User: The target is a bacterial RNA polymerase sigma subunit: MKEEQGNLNPDTWLKDHGDYLFRYALMRLRDKTAAEETVQETFLAALKGKDQFKGQASVRTWLVGILKHKIMDYFRKSSREFSFSELASLEDPSQDLFDQNGRWKAEPVPLRDDPEDVLEKKEFWKAFEACISSLPKRLAQIFALREFEGLRGEEICNLLGISSTNHLGVLMFRARAGLARCLETNWFGKKE
The starting minibinder is: MSEEQLEIRAKKLKQLVAMIKEAEAGPDNEGNRDFLAALKFAQRAYVEAAPNDEDREKFLKVIE

A model of the two together, with the target as the first chain:
Amino acid sequence: MKEEQGNLNPDTWLKDHGDYLFRYALMRLRDKTAAEETVQETFLAALKGKDQFKGQASVRTWLVGILKHKIMDYFRKSSREFSFSELASLEDPSQDLFDQNGRWKAEPVPLRDDPEDVLEKKEFWKAFEACISSLPKRLAQIFALREFEGLRGEEICNLLGISSTNHLGVLMFRARAGLARCLETNWFGKKE
Amino acid sequence: MSEEQLEIRAKKLKQLVAMIKEAEAGPDNEGNRDFLAALKFAQRAYVEAAPNDEDREKFLKVIE
Repeated sequence: MKEEQGNLNPDTWLKDHGDYLFRYALMRLRDKTAAEETVQETFLAALKGKDQFKGQASVRTWLVGILKHKIMDYFRKSSREFSFSELASLEDPSQDLFDQNGRWKAEPVPLRDDPEDVLEKKEFWKAFEACISSLPKRLAQIFALREFEGLRGEEICNLLGISSTNHLGVLMFRARAGLARCLETNWFGKKE
Repeated sequence: MSEEQLEIRAKKLKQLVAMIKEAEAGPDNEGNRDFLAALKFAQRAYVEAAPNDEDREKFLKVIE
């Protein structure tokens, strides 16, 4: 299909899609500077390749496809093995992620209050975003790569510098447990 | 867990089940996929974390 799908005006792409792409990248990278960089690189790549866009998907879907590649490139370029102390601290059960009342000990990273044009603003999603934002950065990255990107264990280990799939399994268990406890407090246990 | 606490959680779990069904019928885009993945995670994690087999069976009936 050679016909353009309406708003193929690059001048509007940043306004129409920039916040969405930023939140998408931030959910995976947990680093504001990296998220801004990958979004900027996405728009630059899209401008260079705009004549190759065939209109088989929406502009947003096409931009997300590019952004996914930039996010993976970022992980590959920045990959480092977890230090021994870093892994020990994340695997240490005595580092209780929750206080004696079952509340999350780490201060939640504030979510931006920017409007999202595509994502629905549902109470569950707001609770979930708050919970994943409050996880330690590396646990949040592991969760997002596994659950949102569907990467295999070996792929995640290579991208994040995790020494084995056994170690990934421990970290993934902690990420899941932390999210589950946060959702118990902030969604399931809340009275209306 | 008290009966009141169980009812609150069962209602929230029912809301989750309904949202999963709605998201599965909705548009296939990256935002919808993340939302559906988060909902499914929450459903699995909550049933697995049930404090005893009786509560777990009650929650399992909600999601089936």
Where do they meet?

Expert: Mainly on a helical, aromatic-rich target surface. Binder helix 1 lies against target W187 and F188. Helix 2 covers target F124, W125, F128, F143 and F148, with salt bridges to R28, K68 and E147. All structures and outcomes here are model predictions, not measurements.

User: What does M19V+L39W do to the binder?

Expert: It is predicted to bind much worse than the start. V19 touches target K121 but loses methionine's reach to F124 and W187, while W39 keeps F124 and adds K121. The shorter side chain at 19 may leave the aromatic patch poorly covered.

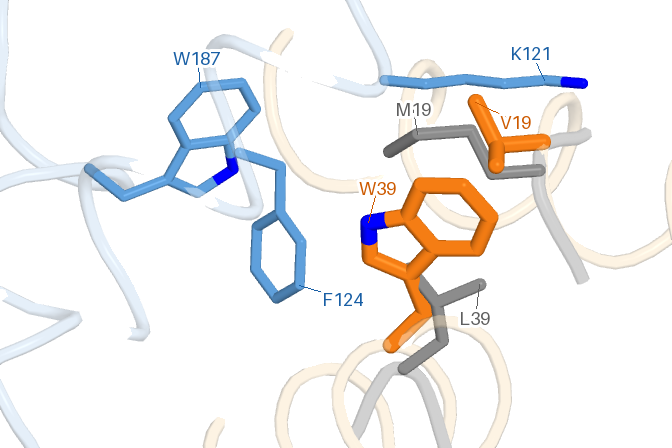
M19V+L39W near target K121, F124 and W187, with old side chains gray, new ones orange and target residues blue. In every panel, a dashed line is a polar contact in that particular model; the text goes by what most predictions agree on, which may be fewer bonds.

User: And R33D+A42Y?

Expert: Predicted binding is essentially unchanged, so the start remains the running best. D33 removes a positive charge near target K68, and Y42 adds L183 and W187 to alanine's contacts. However, the pose shifts and helix 1 loses target K191, perhaps offsetting any benefit.

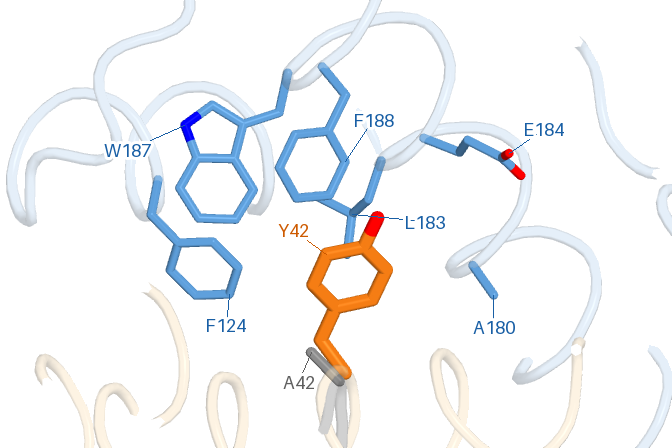
A42Y beside target F124, L183, W187 and F188.

User: How about E30L+L39E?

Expert: That mutant comes out behind in the prediction. L30 still touches target V64 but cannot form glutamate's salt bridge with K68. E39 places a charge against target F124, probably a poorer partner for the ring than leucine.

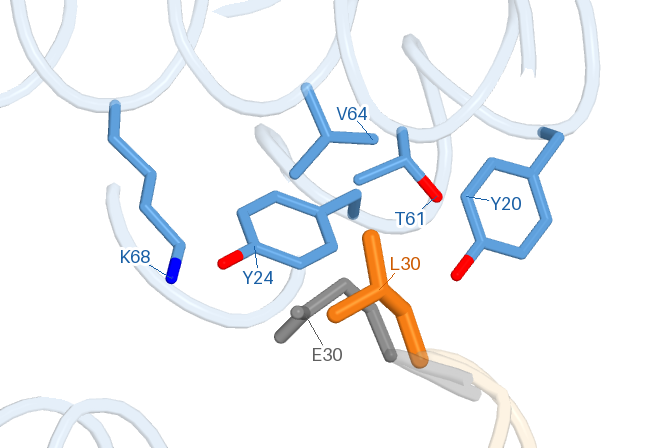
E30L near target V64 and K68.

User: What happens with E22L+L39R?

Expert: The modelled interface deteriorates sharply. Binder position 22 only grazed target K122 and now has no stable partner. R39 stays on target F124 and hydrogen-bonds to the K121 backbone, which may not repay the cost of partly burying a charge.

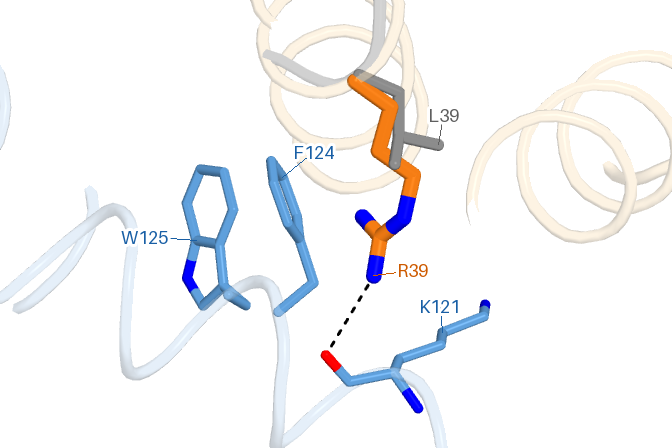
L39R with target K121, F124 and W125.

User: What about I8Y+F35E+A42L+Y46W?

Expert: It is a predicted loss. Y8 trades target K191 for a hydrogen bond to the F188 backbone, and E35 pairs with K121. But L42 leaves target F124, W46 lacks tyrosine's hydrogen bond to E184, and no ring remains at 35 to meet W125. No single cause stands out.

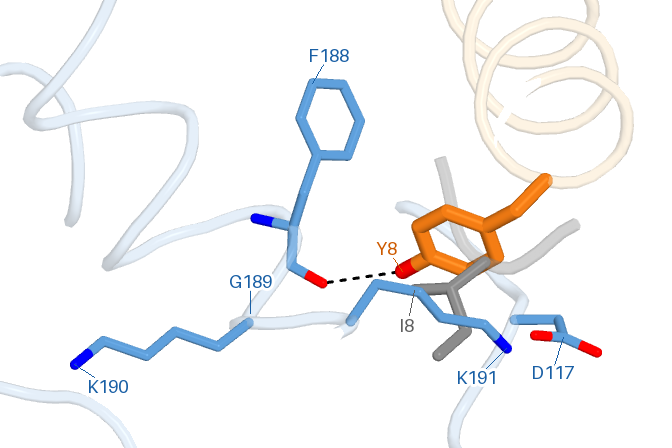
I8Y near target F188 and K191.

User: And K12W+M19K+E30L+F35E?

Expert: Predicted binding is reduced. The pose shifts, with W12 giving up target W187 and E192 for the stretch from L111 to L119. K19 leaves target F124 and W187, L30 loses the K68 salt bridge, and E35 keeps only W125. The new contacts apparently cannot replace the old.

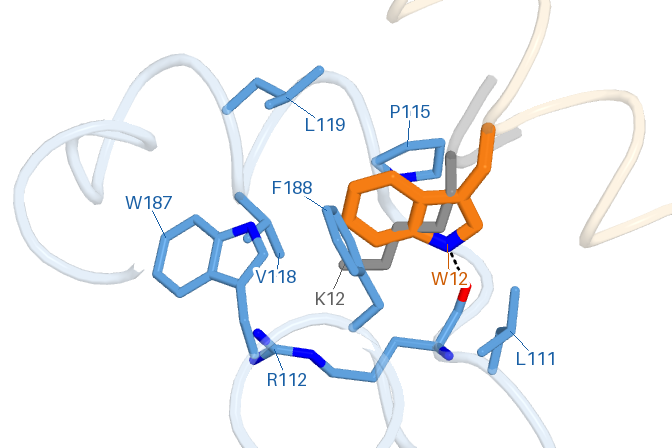
K12W among target L111, R112, P115, V118, L119 and F188.

User: How does R9N+Q15D+E30L+D34W fare?

Expert: It falls far behind in the prediction. No reliable placement emerges, so the new contacts are unknown. Binder R9, E30 and D34 formed salt bridges with target E184, K68 and R28, and removing them together is a plausible cause.

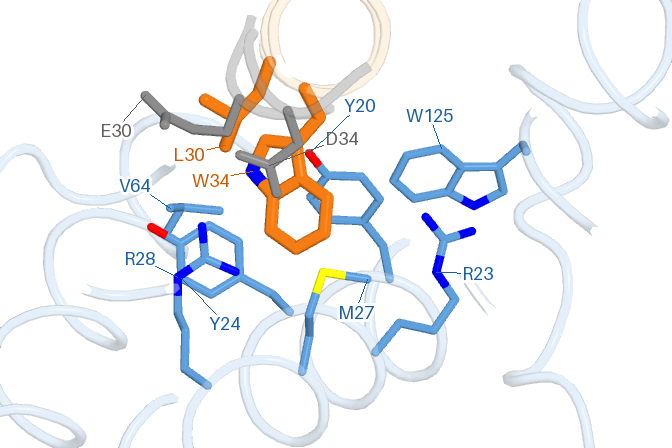
D34W and E30L near target Y24, R28 and V64.

User: What does K12R+D34M+A37G+A38V give?

Expert: A predicted loss. R12 switches its salt bridge from target E192 to E123 and adds backbone hydrogen bonds, while V38 reaches F148. However, M34 cannot pair with target R28, and G37 loses F148 and may loosen the binder's helix.

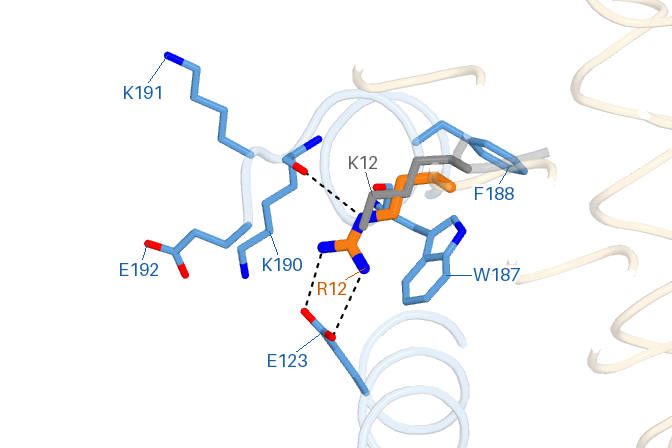
K12R near target E123, W187 and K190.

User: And Q15Y+D34I+A38M+F41T?

Expert: This mutant is predicted to bind worse. Y15 meets target E120 and M38 reaches F148, but I34 gives up the R28 salt bridge. T41 touches target F128 and F143 while losing R176, L179 and L183, so it probably underfills phenylalanine's pocket.

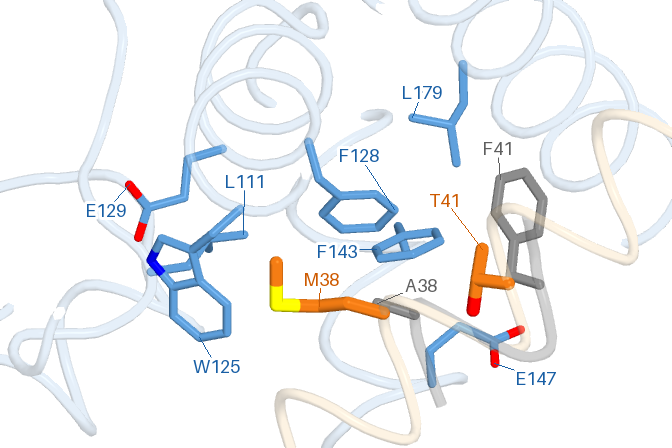
A38M and F41T near target F128, F143 and L179.

User: What about R44A+A45V?

Expert: The modelled interface deteriorates. V45 rests on target A180, which alanine only brushed, but A44 loses the salt bridge with E147, the likelier cost.

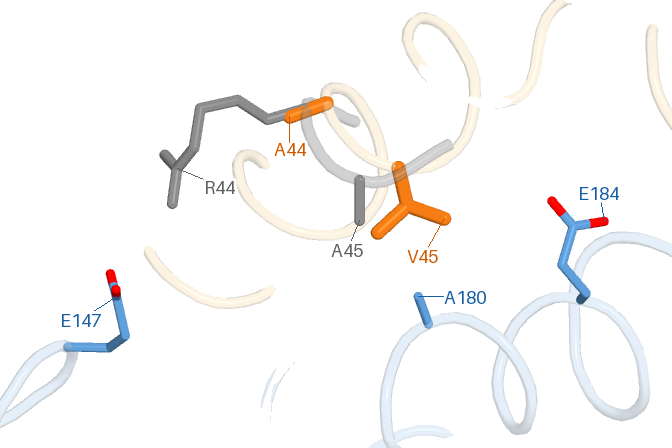
A45V and R44A with target E147, A180 and E184.

User: How does I8A+N29D+A45V+Y46G do?

Expert: It comes out ahead in the prediction and becomes the running best. A8 releases target K191, D29 just reaches Y20, and G46 surrenders tyrosine's hydrogen bond to E184. V45 sits against target A180 and E184, while binder Q15 and L16 settle onto W187. Removing bulk may let the helices seat better, but no mutation can be credited alone.

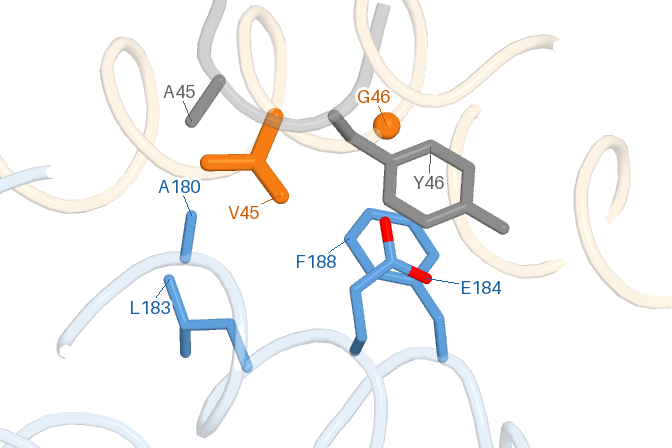
A45V and Y46G near target A180, E184 and F188.

User: On that background, what does V17A+G31L do?

Expert: Predicted binding is improved, making this the new running best. L31 keeps glycine's backbone hydrogen bond to target Y20 and adds side-chain packing against Y20, R23 and Y24. Binder position 17 has no lasting target contact either way, so leucine covering this aromatic patch is the likelier explanation, though it is not tested alone.

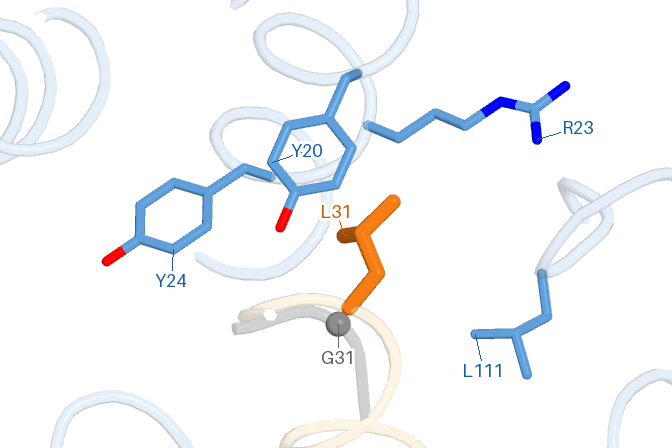
G31L beside target Y20, R23 and Y24.

User: And L31A+F35S+L39F+A49F?

Expert: It is predicted to bind worse than the running best. A31 keeps target Y20 but loses R23 and Y24, and S35 hardly reaches W125, where phenylalanine covered K121, F124 and W125. F39 now spans those residues and F49 meets target A180 and E184, seemingly without compensating.

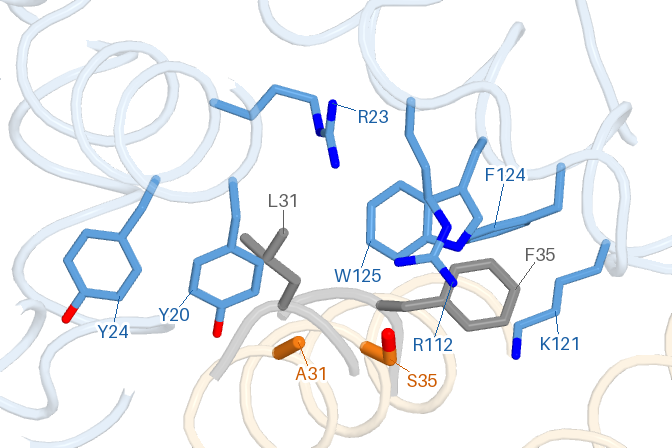
L31A and F35S near target Y20, Y24, F124 and W125.

User: What about K12R+L13F+A38V+F41L?

Expert: Predicted binding is reduced. R12 pairs with target E123, F13 stays on F188, and V38 adds W125 and F148. L41 retains only target F143, losing R176, L179 and L183, which again suggests an underfilled pocket.

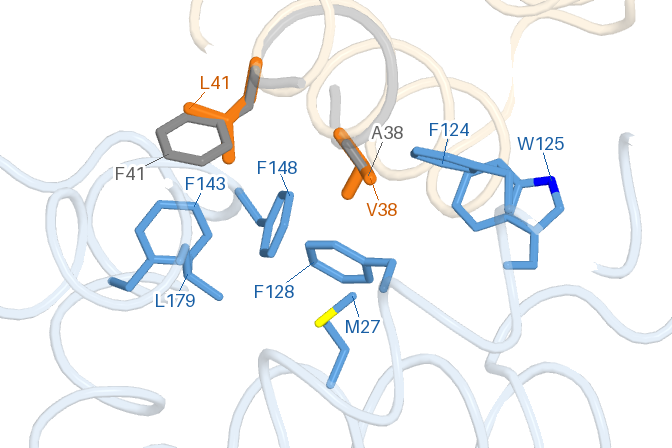
A38V and F41L near target F128, F143, F148 and L179.

User: And L13F+D29E+A38R+F41Y?

Expert: That is a large predicted loss. F13 keeps target F188, but E29 leaves Y20. R38 gains a salt bridge to target E129, yet brings its charge among aromatic rings and close to the positive R28. Y41 loses target R176, L179 and L183 despite its ring, perhaps because its hydroxyl fits poorly or R38 displaces it.

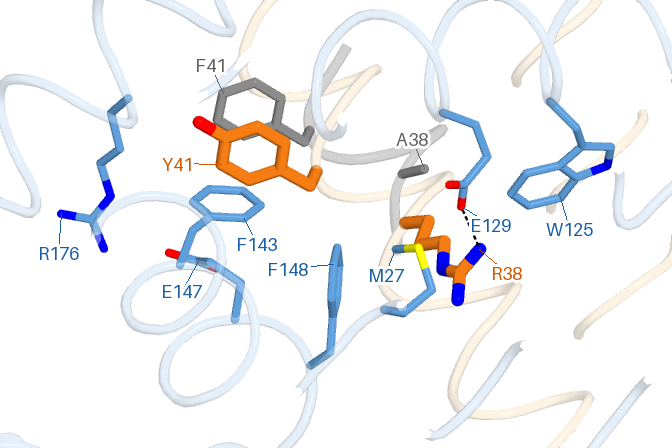
A38R and F41Y near target W125, E129, F143 and R176.

User: Which design is best overall?

Expert: The one carrying I8A+V17A+N29D+G31L+A45V+Y46G, which has a confidently modelled interface and is predicted to bind better than the start: MSEEQLEARAKKLKQLAAMIKEAEAGPDDELNRDFLAALKFAQRVGVEAAPNDEDREKFLKVIE

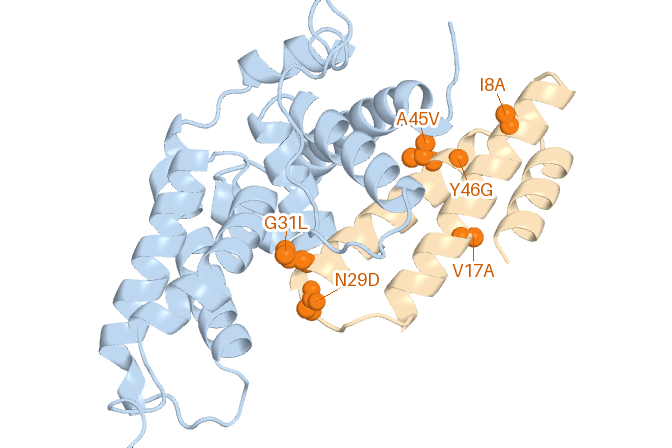
The final complex, target pale blue and binder pale orange, with side chains that differ from the start as orange spheres.

User: So what does this target want?

Expert: The predictions favor hydrophobic coverage of its aromatic patches. Binder L13, L16 and M19 cover target F188, W187 and F124 between them, and F35 and L39 also meet F124. F41 fills the pocket of target F143, R176, L179 and L183, and L31 covers Y20 and Y24. Small side chains suit binder 37, 38 and 42, with valine at 45 and glycine accepted at 46. Around this core, the favored design pairs binder D34 with target R28 and R9 with E184, and retains E30 and R44.

The predictions argue against charges at binder 19, 35, 38 or 39, shrinking 31 or 35, replacing F41, and removing the acid at 30 or 34. Because mutations always came in groups, these preferences are inferences, and extra contacts alone do not ensure a predicted gain.